An arginine in a surface loop, with a long stem to lean on and a charged tip to pair with, stands out at this site on a bacterial glutaredoxin domain-containing protein. All structures here are computer models, and every binding outcome is a prediction drawn from them.

Target: MSTEQFPHRIVILPARRCRRSRKIMQYLDERGIPYTRIPLETDEGVAIAQRYNMRASPGILVDGVSHNPFEILDPDRCRVDEEKARALFGPHRGQ

Starting binder: NLPAEGMTDPERQRAMIEYTDQIVDGLKAGDAAAAVEAFRKFLEVANEKQYKQVVADLRQLDKKSGLFEKVKAAAKQ

Backbone model:
């Protein structure tokens, strides 16, 4: 079975009316970090969410690995944690 | 209306994510009633694996307040 190919290593699956989705995409946009946007309201978005067992919005793939958005957000706020986001989205983290 | 019956697997996944988001929003606002309602809807669409994963996430997100445990207990009624 073929793995899906995306134009960018970062894929964001936003949900409509989701503040977290908006904040994470704004973070990437403001820093010029390229990503592929596939909304969860589309059949493609839901199929990806199902394949990776995503359980919150936005869905996040980095180098084919699914991440929960709460990994990079302030636990009690809809705000991106700069250090965690840099660790996740940065190109040098080959762990 | 039985929300989970008649849903396709993709529809259930989308609903599950939406209800999880609503639980989180309710907990952050301190709105127990909203969180209880969202958790009940979540229970209607989540499978056992999804249930365990989301409960663990919510406990971690809500460690300090204790509100989630009250919400979970209330939703069982």
């Amino acid at each position: 079975m073929s793995t899906e190919q995306f134009p960018h290593r970062i894929v964001i699956l936003p949900a409509r009316r989701c503040r977290r989705s908006r904040k994470i995409m704004q973070y990437l946009d403001e820093r010029g970090i390229p990503y592929t946007r596939i909304p969860l309201e589309t059949d493609e978005g839901v199929a990806i969410a199902q394949r990776y067992n995503m359980r919150a919005s936005p869905g996040i793939l980095v180098d084919g690995v699914s991440h929960n958005p709460f990994e990079i957000l302030d636990p009690d706020r809809c705000r991106v944690d700069e250090e965690k986001a840099r660790a996740l989205f940065g190109p040098h983290r080959g762990q | 209306n039985l929300p989970a019956e008649g849903m396709t697997d993709p529809e259930r996944q989308r609903a599950m994510i939406e209800y999880t988001d609503q639980i989180v929003d309710g907990l952050k606002a301190g709105d127990a009633a909203a969180a209880v309602e969202a958790f009940r809807k979540f229970l209607e669409v989540a499978n056992e694996k999804q249930y365990k994963q989301v409960v663990a996430d919510l406990r971690q997100l809500d460690k300090k307040s204790g509100l989630f445990e009250k919400v979970k207990a209330a939703a069982k009624q």

That arginine is target R55. The binder meets the site with its first and third helices. Each variant is compared with the parent sequence, the best design so far, and residues are the binder's unless marked as the target's.

Problem: What do T20D and D57Q do? T20, in the first helix, grazes target R55; D57, in the third, forms a salt bridge with it and hydrogen-bonds to target N68.

Solution: The variant is predicted to impair binding and cannot be placed reliably. Losing the charge opposite target R55 is a plausible cause, though T20D may contribute.

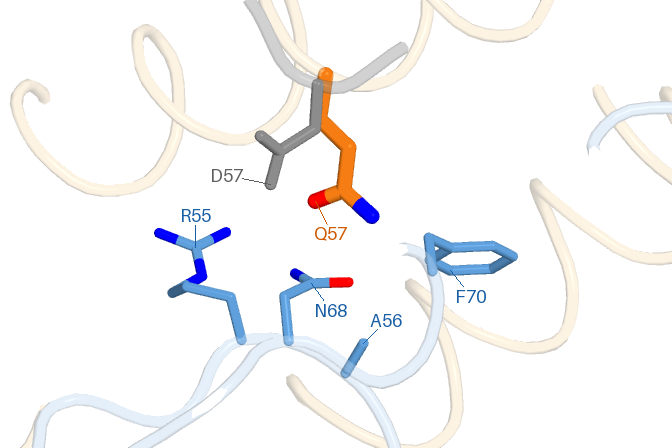
D57Q near target R55, N68 and F70, with the old side chain gray, the new one orange and target residues blue. Each close-up shows one of several predicted models, with close polar atoms joined by dashes; the discussion ignores those that don't recur across predictions.

Problem: How do Q13V, D25N and L61I fare? In the first helix, Q13 touches target A49 and Q50 and hydrogen-bonds to target M54's backbone, while D25 pairs with target R20. L61, in the third, rests on target F70.

Solution: Predicted binding is essentially unchanged, so the parent sequence stays. V13 meets target V46 and Q50, N25 only brushes target R20, I61 keeps target F70, and I17 gains target L40. New nonpolar contact may offset the lost polar bonds.

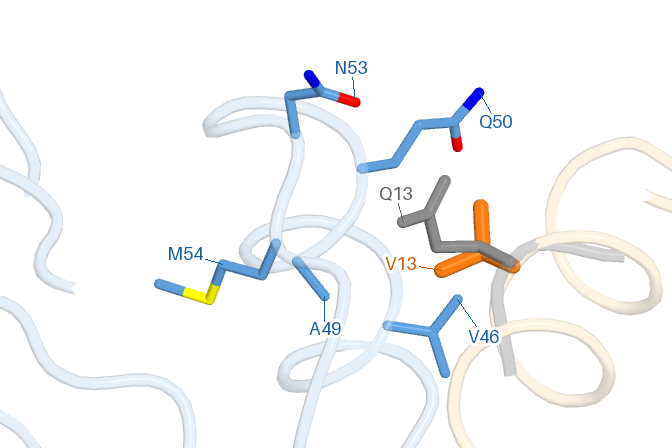
Q13V beside target V46, A49, Q50 and M54.

Problem: What follows from D9E and D57N? D9, in the first helix, skims target Q50, and D57 bridges to target R55.

Solution: Binding is predicted to be impaired, with no dependable pose. Asparagine keeps aspartate's shape without its charge, suggesting that charge matters at 57, though the mutation is not tested alone.

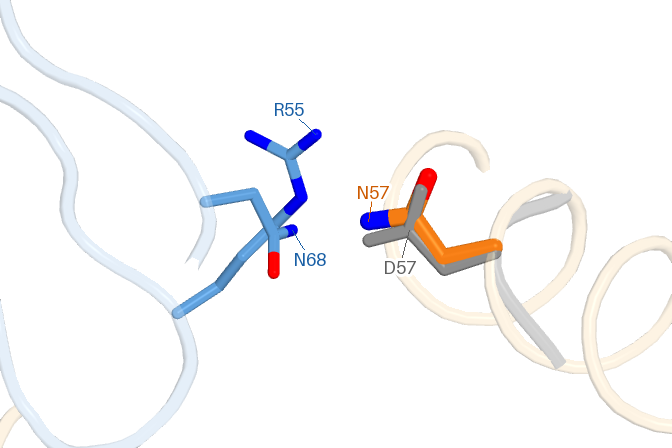
D57N overlaid on the parent's pose, near target R55 and N68.

Problem: What about P10L, Q53E, V54Y and L61V? P10, in the first helix, touches target V46. In the third, Q53 and V54 lie against target R55, Q53 hydrogen-bonds to target N53, and L61 meets target F70.

Solution: Together they are predicted to impair binding, and placement becomes uncertain. Tyrosine might crowd target R55, or valine fall short of target F70; the effects cannot be separated.

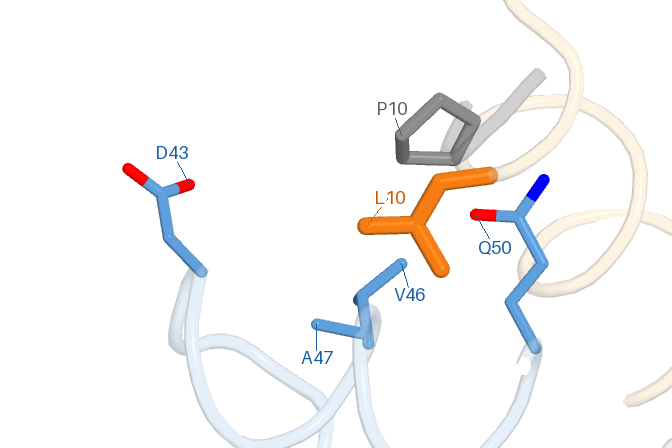
P10L overlaid on the parent's pose, near target V46 and Q50.

Problem: How does the first helix take D9N, P10R, D25Q and K28Q? The old residues meet target Q50 (lightly), V46, R20 and R77, respectively.

Solution: Predicted binding holds level, and the parent sequence stands. R10 adds a salt bridge to target D43, Q25 loses target R20, and N9 and Q28 merely graze target Q50 and P75. The gained and lost charge pairs may cancel.

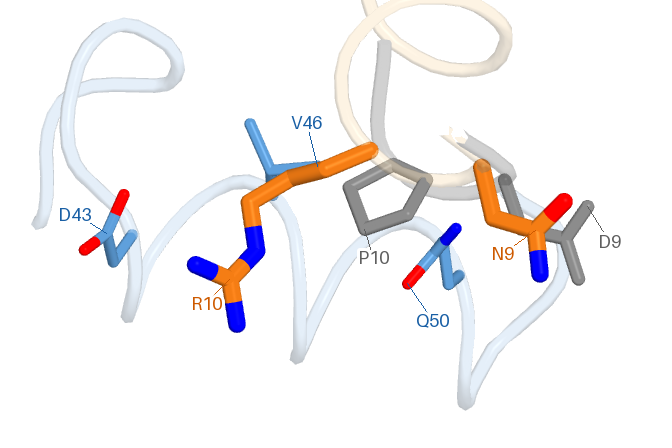
P10R and D9N near target D43, V46 and Q50.

Problem: What happens with Q13Y and D21Y? Q13 bonds to target M54's backbone. D21, midway along the first helix, pairs with target R20 and hydrogen-bonds to target S57.

Solution: The pair is predicted to impair binding, leaving no trustworthy pose. The rings may be too bulky here, and Y21 also gives up a charge.

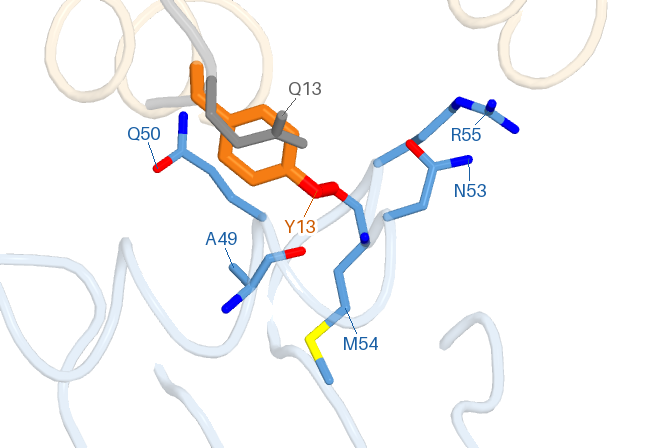
Q13Y beside target A49, Q50 and M54.

Problem: What comes of D9E and K28E? D9 skims target Q50, and K28 lies against target R77.

Solution: This variant is predicted to improve binding and becomes the parent sequence. E28 forms a salt bridge with target R19 and hydrogen-bonds to target C78's backbone, while D21 and V24 gain contact with target R20. E9 still only skims the surface, so the likelier cause is an acid replacing a base among arginines. Tolerance of E9 also points to D57N as the earlier liability.

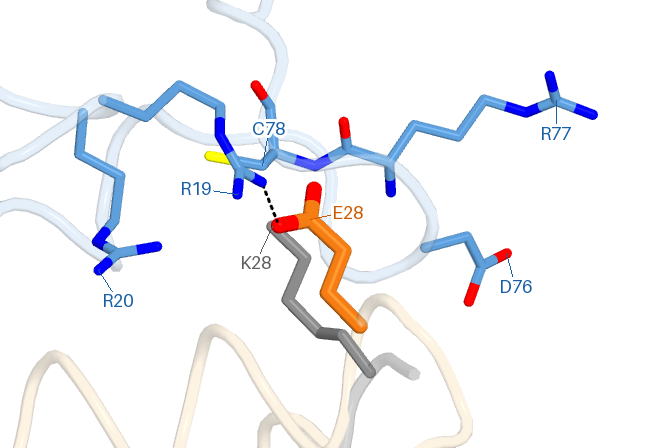
K28E among target R19, R20, R77 and C78.

Problem: How do P10L, Q13M and Q53E perform? P10 now touches target Q50, Q13 meets target A49, Q50 and M54, and Q53 contacts target N53 and R55.

Solution: Binding is predicted to improve, and all three carry forward. L10 covers target V46 and Q50, M13 spreads across target V46, A49, Q50 and N53, and E53 bridges to target R55. Broader nonpolar contact and the added charge pair could both help.

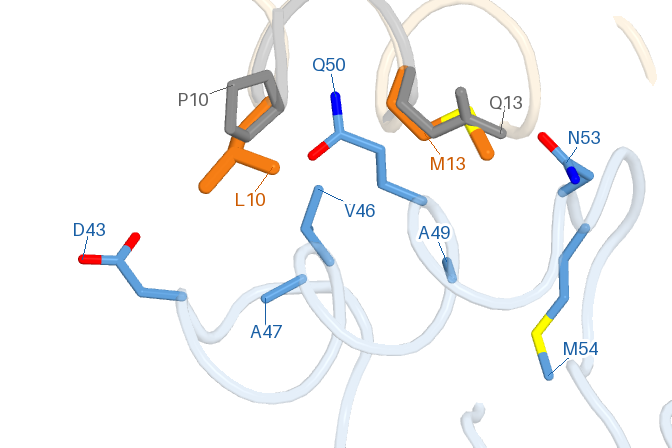
Q13M and P10L near target V46, A49, Q50 and N53.

Problem: What is the effect of L10P and K52R? L10 rests on target V46 and Q50; K52, in the third helix, has no lasting target contact.

Solution: The mutations are predicted to improve binding, giving a new parent sequence. The restored proline only brushes those target residues and R52 stays clear, so contacts do not explain the gain.

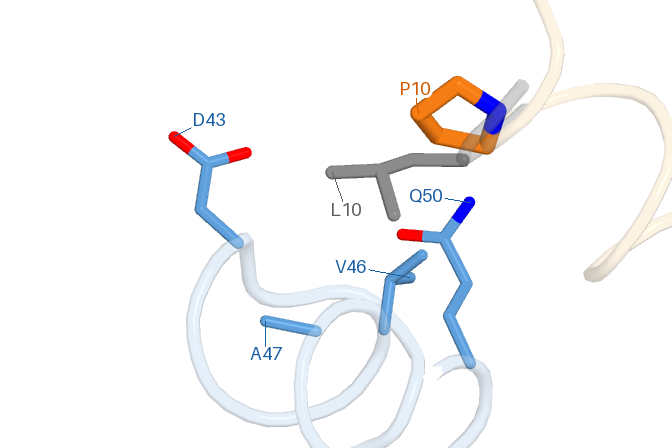
L10P near target V46 and Q50.

Problem: What do R14F and D21V bring? R14, in the first helix, hydrogen-bonds to target L40's backbone and touches target E41 and V46. D21 hydrogen-bonds to target R20 and S57.

Solution: They are predicted to impair binding severely. F14 touches target L40 and E41, V21 only grazes target C18, R20 and S57, and E28 loses a salt bridge to target R20. Neither new side chain can hydrogen-bond, which probably explains the drop.

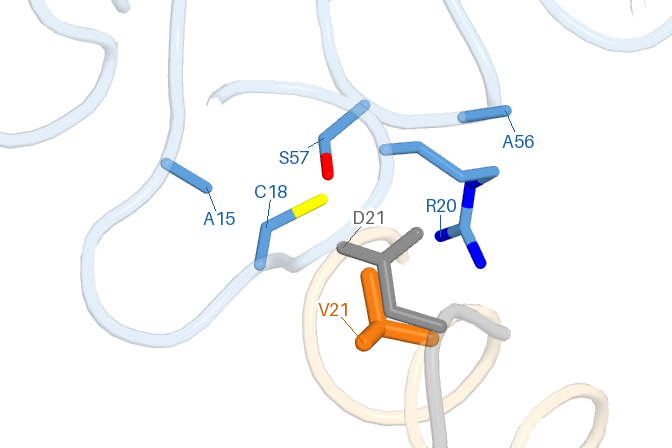
D21V beside target C18, R20 and S57.

Problem: What about P3L, M16R, K41L and L61M? P3, in a loop, and K41, in the second helix, lack steady target contact. M16, in the first helix, touches target R55, and L61 meets target F70 and P75.

Solution: The set is predicted to improve binding and becomes the parent sequence. M61 keeps target F70, L58 joins it there, and D21 bridges to target R20 but loses a bond to target S57. E53 loses its salt bridge, and L3, R16 and L41 make no steady contact. Packing around target F70 may help, but no mutation can take sole credit.

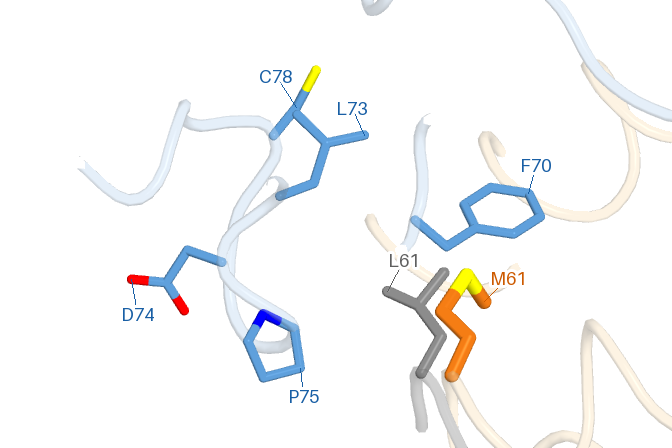
L61M near target F70 and P75.

Problem: How do M13Y, I17D and D25E fare? M13 covers target V46, A49 and Q50; I17, in the first helix, lies along target R55, A56 and S57; D25 pairs with target R20.

Solution: The variant is predicted to impair binding greatly and finds no reliable position. Burying a charge at 17 is probably costly, and tyrosine at 13 is again suspect.

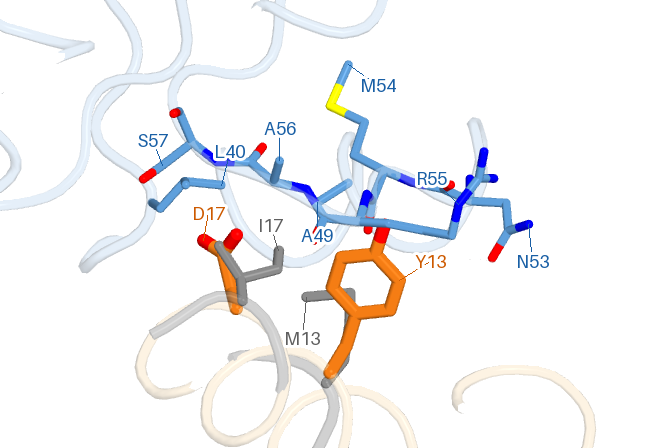
M13Y and I17D overlaid on the parent's pose, near target A49, R55, A56 and S57.

Problem: What follows from K49D and E53D in the third helix? K49 brushes target N53, while E53 hydrogen-bonds to it and touches target R55.

Solution: These mutations are predicted to impair binding. D49 makes no steady contact, D53 keeps only target R55, and L58 leaves target F70. Aspartate may be too short to reach target N53.

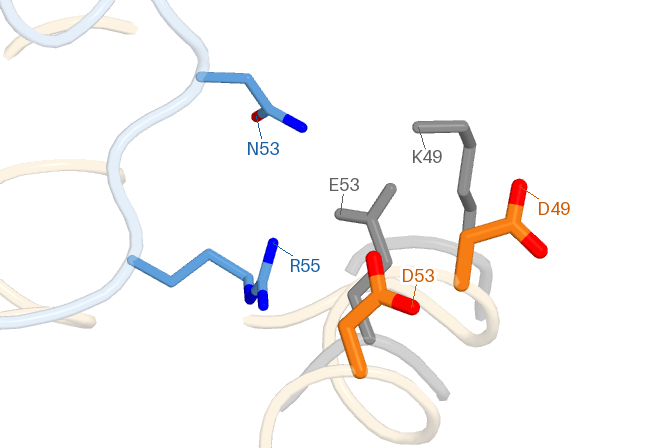
E53D and K49D near target N53 and R55.

Problem: What do I23T and Q60E do? Neither old residue, in the first and third helices respectively, steadily touches the target.

Solution: Predicted binding stays about the same, and the parent sequence is retained. D57 loses a contact with target F70, but both new side chains remain off the interface, probably explaining the tolerance.

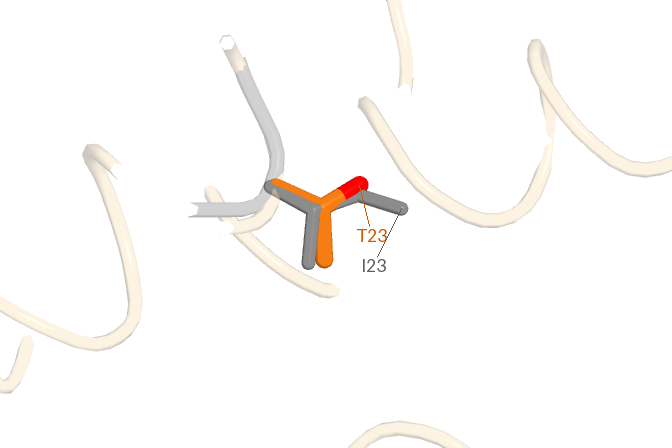
I23T, with no target residue near enough to draw.

Problem: What happens with D21N, D25F, E53Q and L58Y? D21 and D25 form salt bridges with target R20, E53 meets target N53 and R55, and L58, in the third helix, rests on target F70.

Solution: Binding is predicted to be sharply impaired. N21 hydrogen-bonds to target R20 and S57, Q53 keeps target R55 and Y58 keeps target F70, but F25 loses contact, and V24 and E28 let go of target R20. Since neutralizing 25 was tolerated earlier, losing several charge pairs together is the likelier cause.

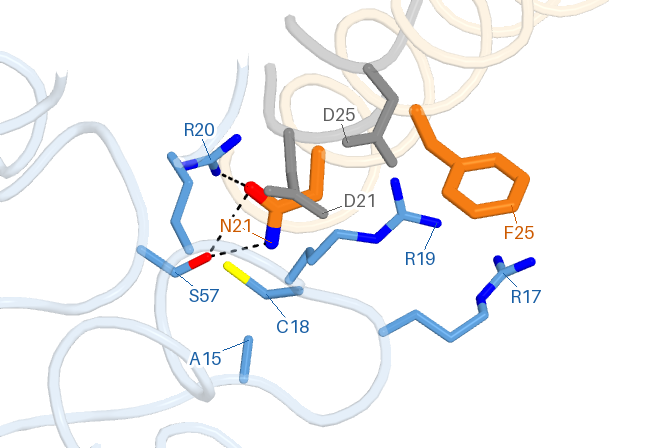
D21N and D25F near target C18, R20 and S57.

Problem: How do I17V and E53L perform? I17 lines target R55, A56 and S57, and E53 contacts target N53 and R55.

Solution: They are predicted to impair binding heavily, and the pose is uncertain. Valine may underfill its space, while leucine cannot hydrogen-bond to target N53.

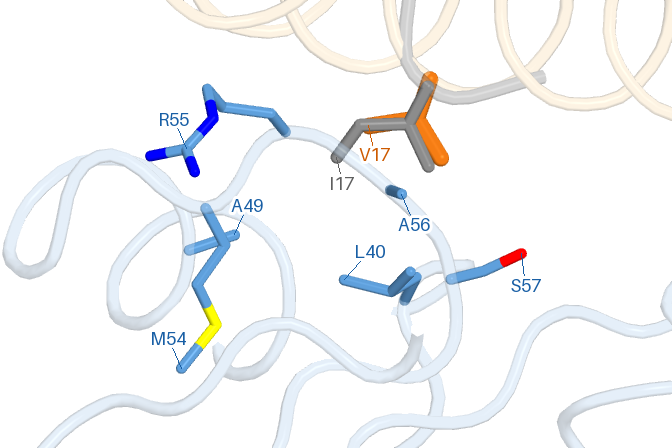
I17V beside target R55, A56 and S57.

Problem: What comes of E9Y and D57Y? E9 grazes target Q50, and D57 pairs with target R55 and touches target F70.

Solution: The variant is predicted to impair binding markedly, with no credible placement. As with the other replacements at 57, the missing charge is the likely culprit.

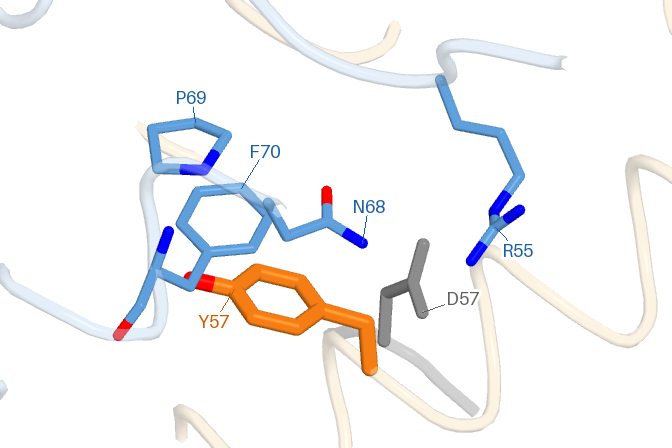
D57Y overlaid on the parent's pose, near target R55, N68 and F70.

Problem: What is the effect of E9T and I17W? E9 skims target Q50, and I17 sits against target R55, A56 and S57.

Solution: The pair is predicted to impair binding strongly. T9 skims as before, while W17 extends to target L40, A49, M54 and G59 and hydrogen-bonds to target S57. D21 gains bonds to target S57 but loses target C18 and its backbone bond with target R20, and R14 loses target E41. Despite its added contacts, the large ring probably displaces its neighbors.

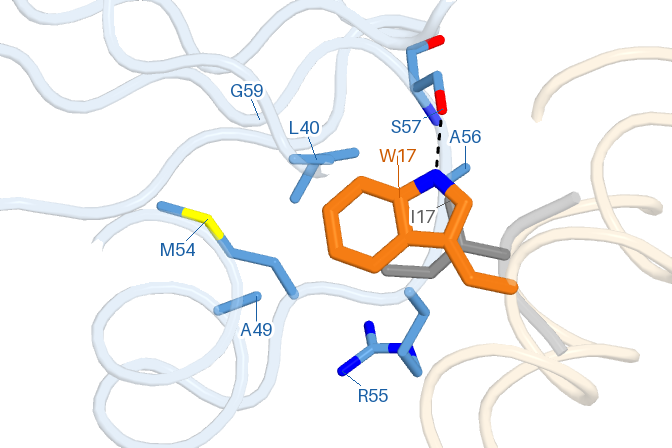
I17W among target L40, A49, M54, R55, A56, S57 and G59.

The best design is the parent sequence reached with P3L, M16R, K41L and L61M. It has a confidently modeled interface and is predicted to bind far better than the starting binder.

Final binder: NLLAEGMTEPERMRARIEYTDQIVDGLEAGDAAAAVEAFRLFLEVANEKQYREVVADLRQMDKKSGLFEKVKAAAKQ

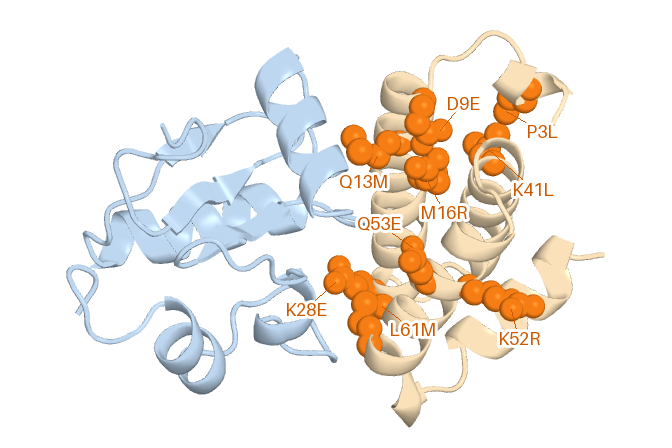
The final complex, with the target pale blue, the binder pale orange and side chains that differ from the start as orange spheres.

For this target, the predictions favor acids facing its arginines: D57 at target R55, D21 at target R20, and E28 at target R19 and R20, with D25 a more dispensable partner. They favor E53 reaching target N53, and retain R14 bonded to target L40's backbone. Between these polar anchors, they favor moderately sized nonpolar side chains: M13 over target V46 and A49, I17 along the target's R55 to S57 loop, V54 against target R55, and V24, L58 and M61 around target F70.

They disfavor removing the acid at 21 or 57, shortening 53 or making it nonpolar, placing tyrosine at 13, and making 17 smaller, charged or much larger. Because mutations always come in groups, each preference remains an inference.